# A nanobody against archease, side chain by side chain

## The binding site

Our starting design was a nanobody that sat with its CDR2 and CDR3 loops against the strands and adjoining loops of a eukaryotic archease. Every structure and outcome here came from computation, and none was measured.

The target sequence: MFIGGDTLEEAFEQVAMSMFGYMTEIDKVDILMSQDIEADGHDMLSLLFHFLDEFLYVFSAEPYFIAKKVKILSFDRENFKIKARGYGEIFDLDKHPQGTEVKAITYSNMQVHENEDKCELFVIIDI

The starting nanobody: QVQLVESGGGLVQAGGSLRLSCAASGYTVSRYAFGWFRQAPGKEREGVAAMDRFDIDTLYADSVKGRFTISRDKGKNTVYLQMDSLKPEDTATYYCAASLLFSLGMELAQWGQGTQVTVSS

Folding the sequences together gives this model.
Amino acid sequence: MFIGGDTLEEAFEQVAMSMFGYMTEIDKVDILMSQDIEADGHDMLSLLFHFLDEFLYVFSAEPYFIAKKVKILSFDRENFKIKARGYGEIFDLDKHPQGTEVKAITYSNMQVHENEDKCELFVIIDI
Amino acid sequence: QVQLVESGGGLVQAGGSLRLSCAASGYTVSRYAFGWFRQAPGKEREGVAAMDRFDIDTLYADSVKGRFTISRDKGKNTVYLQMDSLKPEDTATYYCAASLLFSLGMELAQWGQGTQVTVSS
Repeated sequence: MFIGGDTLEEAFEQVAMSMFGYMTEIDKVDILMSQDIEADGHDMLSLLFHFLDEFLYVFSAEPYFIAKKVKILSFDRENFKIKARGYGEIFDLDKHPQGTEVKAITYSNMQVHENEDKCELFVIIDI
Repeated sequence: QVQLVESGGGLVQAGGSLRLSCAASGYTVSRYAFGWFRQAPGKEREGVAAMDRFDIDTLYADSVKGRFTISRDKGKNTVYLQMDSLKPEDTATYYCAASLLFSLGMELAQWGQGTQVTVSS
């Protein structure tokens, strides 16, 4: 996945939503409820890894939540901590087509580029 | 899993106030959103108020907006429902609920045993 944004928060939100877009037809997901995640790391790369891994976990474990939209509620750059909200619903095979299985987030070639005008993320997911 | 114990119900005159408490315990209590539901005899349970796991956002039923306030004391793991300007139609059993999912309906919630609130005219 290659994702850009105007801010680091926007780029993180967009890469998480892109990951969910592999898992199902996102147009068939309604925003009925939300589920919150918390992630931390010791640097920006590990924070990005754990942020995506937390959202992968809420999809992969009961109640099997799929987010159509992701919003960061707080982004602590000094301590590498995120609180975020996924807006969507419980995954239901009768409603949501199965897409590509995302097996893992990887550190392989993971990059975070932050410039005055934009942020760019490179993330390889194991499918 | 969480354990939920409600308290603070009772009999109160219309226009009065009451504060419900819900003591929450369990290793994973920090992962849950919390809410209050009520059920009057012969009616389905209805969501009254909900609060996200971070105490950032709250939701209220239209029938209680401006009269009821949900809050939490994280130091005591206690969730409150402050009920002001009470009406006879607020008479119900009130339940504390906890869920990984944040909405007024609090899908897949765990429930307490309930506390009775009776509002006399």

Numbering runs sequentially along each chain, without an antibody scheme.

Let's begin with CDR2. The binder's D52 and D57 formed salt bridges with target R85, although D52 also lay near the negative charge of target D36. Binder R53 hydrogen-bonded to the backbone of D36 and paired with target E38. Beside it, F54 rested on the target's D36, E38, L73 and K83, and binder I56 also touched L73.

CDR3 was greasier. Its L101 nestled among target M33, Q35, P63, F65 and I90, while its F102 lay against R85 and shared a backbone hydrogen bond with target S34. Binder S103 and E107 touched M33, and L108 leaned on P63 and I90.

Each variant was built from, and compared with, the best design at that point, which I'll call the parent sequence.

## The edge of CDR2 and the middle of CDR3

Against the target, the T58A variant was predicted to perform better than the starting design. Neither threonine nor alanine at this CDR2 position kept a steady contact with archease. Over in CDR3, however, F102 gained another hydrogen bond from its backbone to target S34, so the benefit may have been indirect. T58A was carried forward.

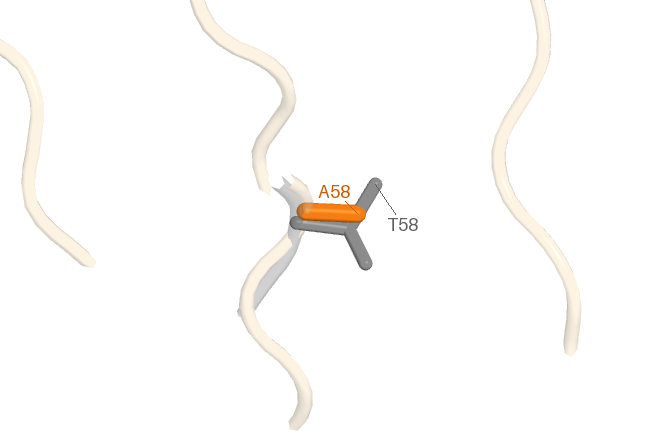
T58A, with the old side chain gray and the new one orange; target residues, blue in these close-ups, are too distant to appear. These views use one predicted model apiece and draw its polar contacts as dashes; only those that persist from model to model count as bonds in the text.

Predicted binding after F102Q deteriorated sharply. The phenylalanine had rested against target R85, and with glutamine the nanobody could not be placed reliably. Glutamine has the same backbone to offer S34, which suggests that the ring mattered, perhaps because an aromatic face pairs well with arginine's flat, charged end.

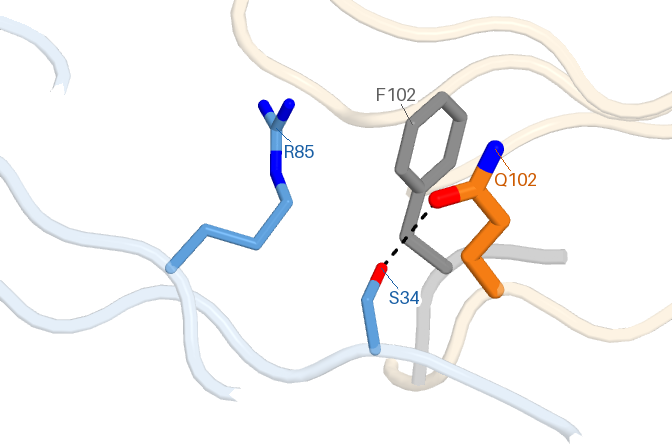
F102Q beside target S34 and R85.

Together, F54E+L101Y+F102H greatly weakened modelled binding and left no dependable bound structure. In the parent's arrangement, glutamate would bring a negative charge near target D36 and E38, tyrosine would add a hydroxyl near P63 and F65, and histidine would change the ring beside R85. Any of these could have hurt.

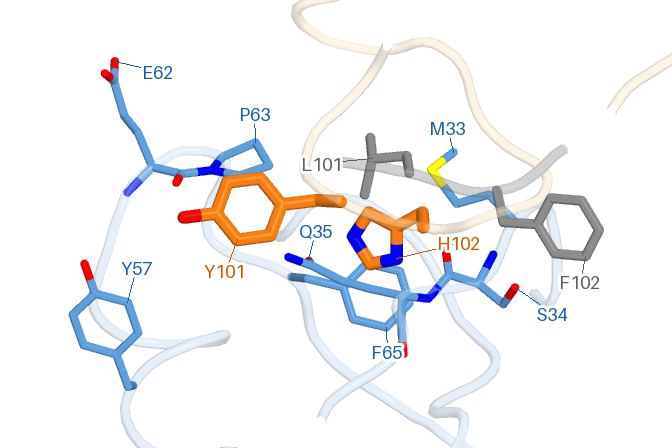
L101Y and F102H overlaid on the parent's pose, with target residues including M33, S34, P63 and F65.

The L101F variant performed about on par with the parent sequence in the predictions, and was not kept. Phenylalanine touched the same target residues as leucine: M33, Q35, P63, F65 and I90. This largely nonpolar patch apparently had room for either a branched chain or a ring.

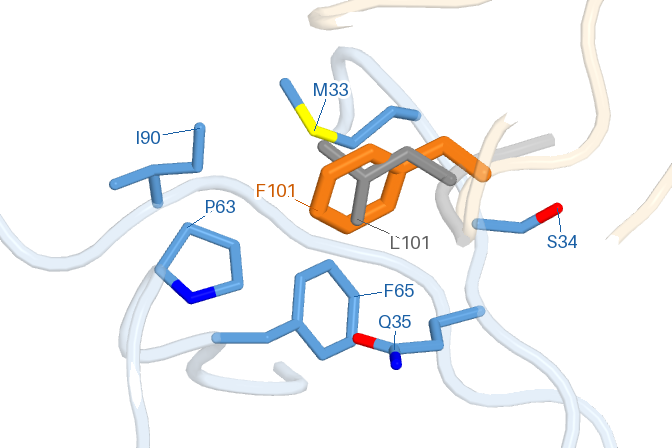
L101F among target M33, S34, Q35, P63, F65 and I90.

Computed binding after E107F remained comparable, and the parent kept its glutamate. Both side chains lay against target M33, so trading a charge for a large hydrophobic group at this CDR3 position brought no new partner.

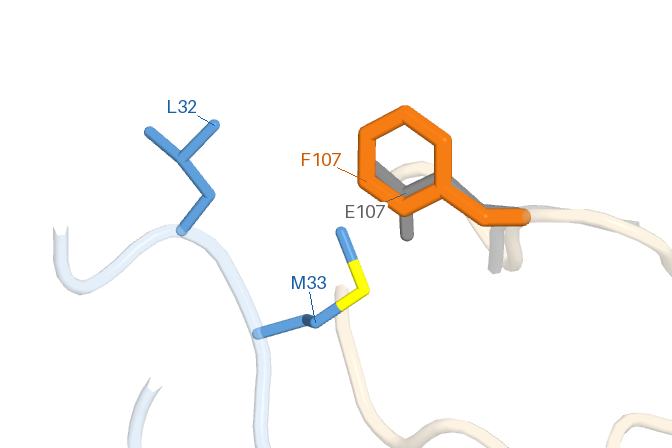
E107F next to target L32 and M33.

On its own, F102H severely weakened predicted binding. The parent's contacts with target S34 and R85 gave way to an uncertain placement. Evidently not every ring would do, possibly because histidine is smaller and more polar. This mutation could have sufficed to sink the earlier triple, though that doesn't clear its companions.

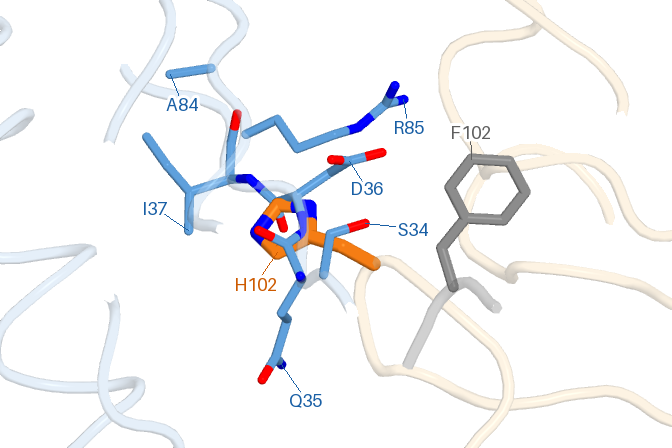
F102H overlaid on the parent's pose, near target S34 through I37, A84 and R85.

## CDR2 and the charged strands

The F54L variant was predicted to perform far worse than the parent sequence. Leucine still touched target D36, E38 and K83, while binder L101 lost its contact with Q35. Those modest changes hardly explain so large a drop, although a broad ring may have covered the strand surface more fully.

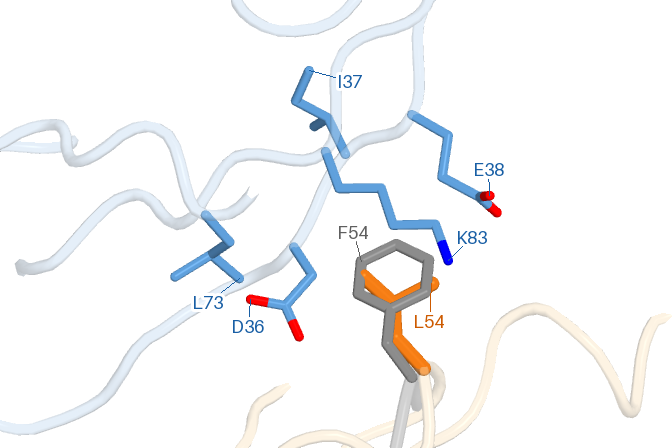
F54L against target D36, I37, E38, L73 and K83.

Modelled binding after D52N deteriorated greatly. Asparagine replaced the repulsion from target D36 with a hydrogen bond, and binder R31 gained a salt bridge to the target's E54. But position 52 lost both its salt bridge and its packing with R85, and I would infer that this loss outweighed the gains.

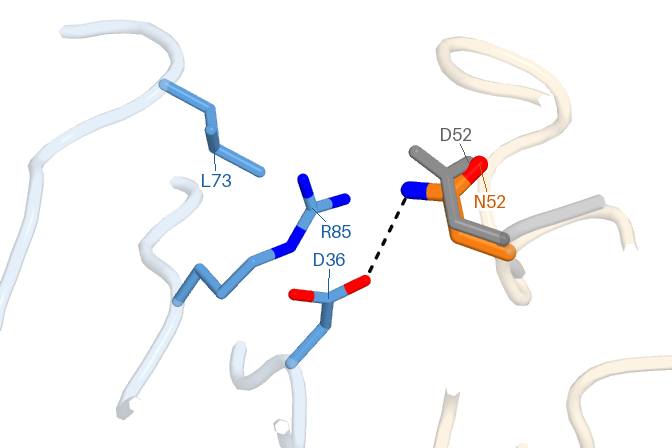
D52N with target D36, L73 and R85.

F54S in the binder weakened computed binding by a wide margin, and no convincing complex emerged. A small, polar serine presumably could not stand in for the ring that had spanned target D36, E38 and K83. Remember that even charged residues offer carbon surfaces to pack against.

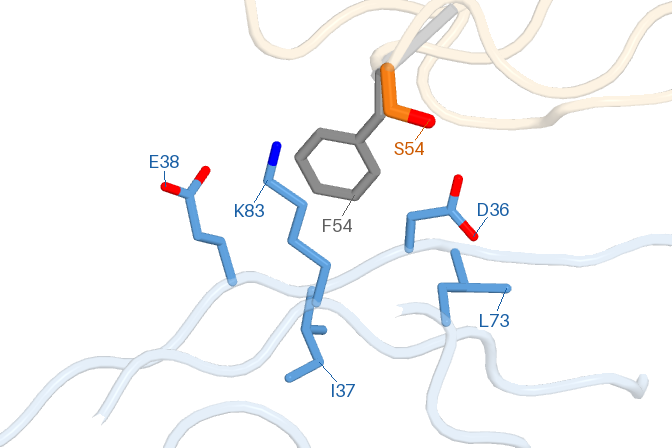
F54S overlaid on the parent's pose, with target D36, I37, E38, L73 and K83.

The D52L+L100V+L108M variant fared far worse than the parent sequence in the predictions, with its position on the target unresolved. In the parent, L100 had only grazed target S34, Q35 and P63, and L108 had rested on P63 and I90. Losing the D52 salt bridge to R85 was a plausible cause, given D52N, but the mutations were not separated.

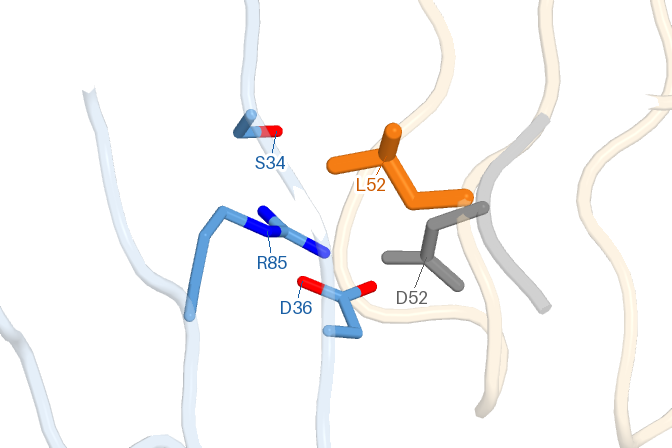
D52L overlaid on the parent's pose, near target S34, D36 and R85.

## CDR3 around target M33, P63 and I90

Predicted binding after L108K improved, and this variant became the parent sequence. Leucine had touched target P63 and I90, whereas lysine kept only I90. Lysine can lay its carbon chain on a nonpolar surface while leaving its charge in water, which may have suited this spot, but the contacts alone didn't explain the gain.

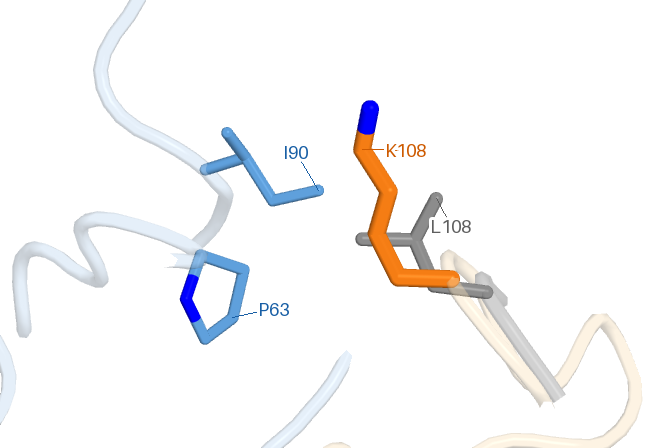
L108K beside target P63 and I90.

T28G+L101F+S103Y strengthened modelled binding, and all three mutations were carried forward. Position 28, in CDR1, had no lasting target contact before or after. F101 occupied leucine's patch, and Y103 touched target M33 as serine had. Nearby, binder E107 gained contact with I90 and K108 with P63, suggesting that CDR3 had settled differently. L101F alone had been neutral in an earlier parent, and no single mutation can take the credit.

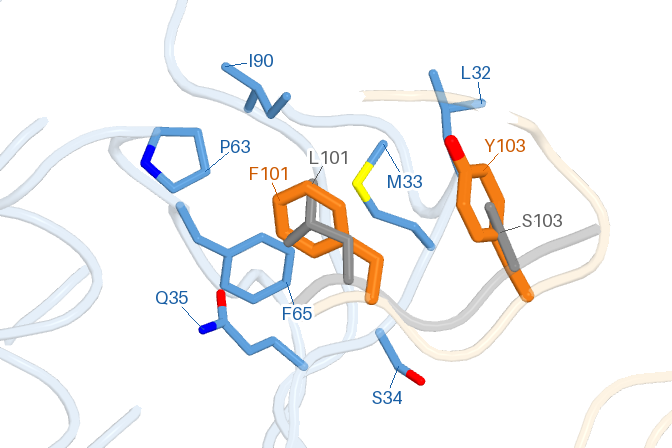
L101F and S103Y with target residues including M33, Q35, P63, F65 and I90.

Against the target, the Y103L variant was computed to perform far worse than this new parent. Leucine still reached target M33, but binder R53 stopped packing against D36. Serine had also touched M33, so that contact didn't distinguish them. Perhaps leucine's branched shape shifted how the nanobody sat.

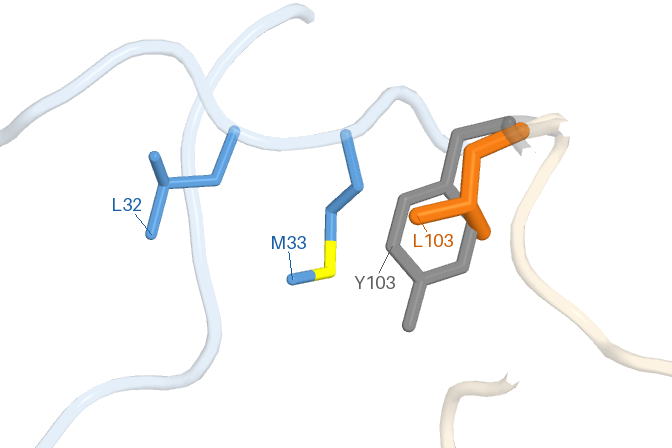
Y103L next to target L32 and M33.

## Across CDR2 and CDR3

Expected binding after F54I+F101Y+F102M deteriorated steeply, and the complex had no trustworthy arrangement. The mutations removed the rings that had met target D36, I37, E38 and K83 on one side and R85 on the other, and added a hydroxyl at the nonpolar patch. That echoed earlier losses at binder positions 54 and 102, while leaving tyrosine's own effect unknown.

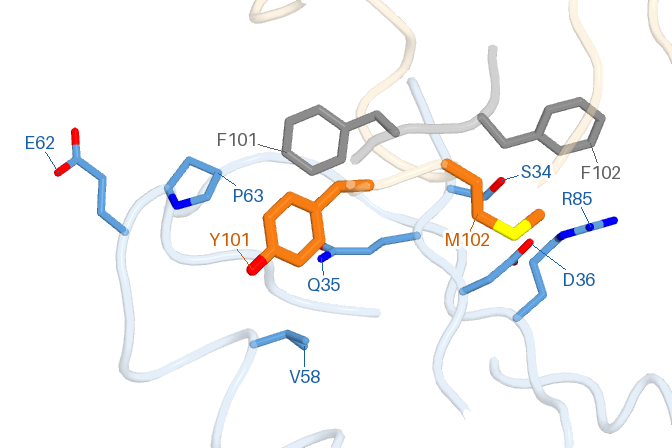
F101Y and F102M overlaid on the parent's pose, with target residues including S34, Q35, P63 and R85.

F101N in the binder greatly weakened predicted binding. Asparagine held on to target M33 but lost Q35, P63, F65 and I90, and binder E107 also let go of I90. Since leucine and phenylalanine had both covered this patch, asparagine was probably too small and polar for it.

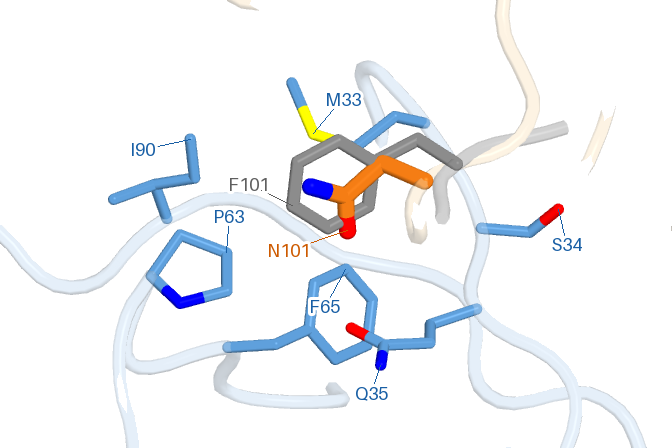
F101N with target M33, S34, Q35, P63, F65 and I90.

The R53L+L100R+F101L variant was modelled as performing much worse than the parent sequence. L53 still touched target D36 but lacked arginine's hydrogen bond to that backbone and its salt bridge to E38. R100 gave up packing on P63 and merely brushed the target's Q35, Y57 and E62. L101 retained phenylalanine's partners, while binder E107 lost I90. The changes at 53 and 100 looked the likelier causes, although neither was tested alone.

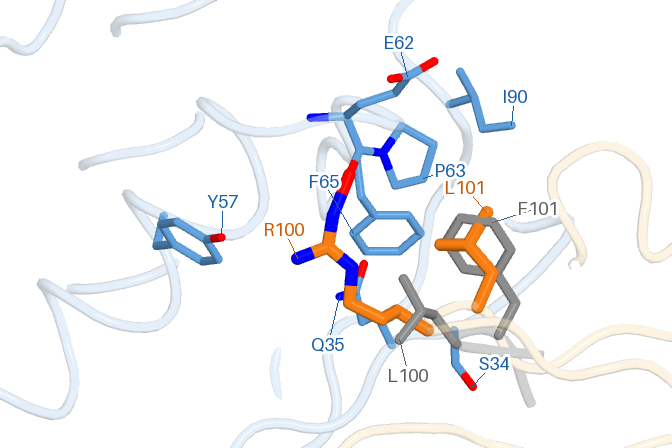
F101L and L100R with target residues including Q35, Y57, E62, P63, F65 and I90.

Computed binding after F102L fell far below the parent's. Where phenylalanine had bonded to target S34 and rested on R85, leucine yielded no reliable placement. Taken with glutamine and histidine, this suggested that the position needed a side chain both aromatic and nonpolar.

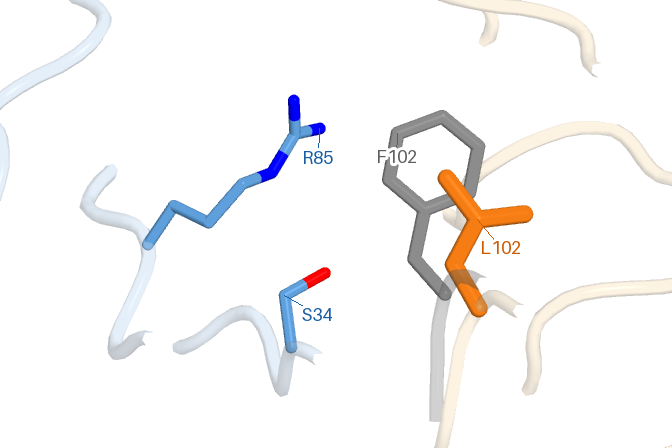
F102L beside target S34 and R85.

## The interface as a whole

The best design carried T28G+T58A+L101F+S103Y+L108K. It was predicted to bind far better than the starting nanobody, with a confidently modelled interface.

Its sequence: QVQLVESGGGLVQAGGSLRLSCAASGYGVSRYAFGWFRQAPGKEREGVAAMDRFDIDALYADSVKGRFTISRDKGKNTVYLQMDSLKPEDTATYYCAASLFFYLGMEKAQWGQGTQVTVSS

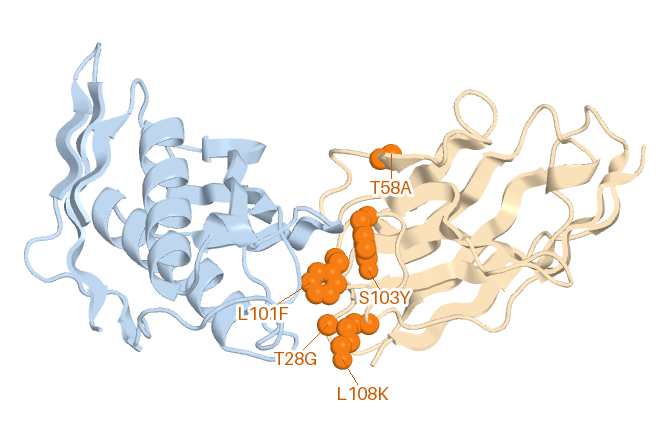
The final complex, with archease pale blue, the nanobody pale orange and the side chains that differ from the start as orange spheres.

So what did this target want from a binder? Along the charged strands, the predictions favored complementary charges in CDR2: D52 and D57 facing target R85, and R53 reaching E38 and the backbone of D36. Of these, only D52 was tested alone. They also favored phenylalanine at binder position 54, spread over target D36, E38 and K83, and at 102, with its ring on R85 and its backbone bonded to S34.

For the target's patch of M33, P63, F65 and I90, they favored a large hydrophobic residue at binder position 101, either leucine or phenylalanine. Around it, tyrosine was preferred to leucine at 103 and lysine to leucine at 108, while 107 accepted glutamate or phenylalanine. Away from the contacts, alanine was preferred to threonine at 58.

The changes to avoid, according to these predictions, were neutralizing D52, putting a small polar residue at 101, and replacing the ring at 54 or 102, even with a side chain as hydrophobic as leucine.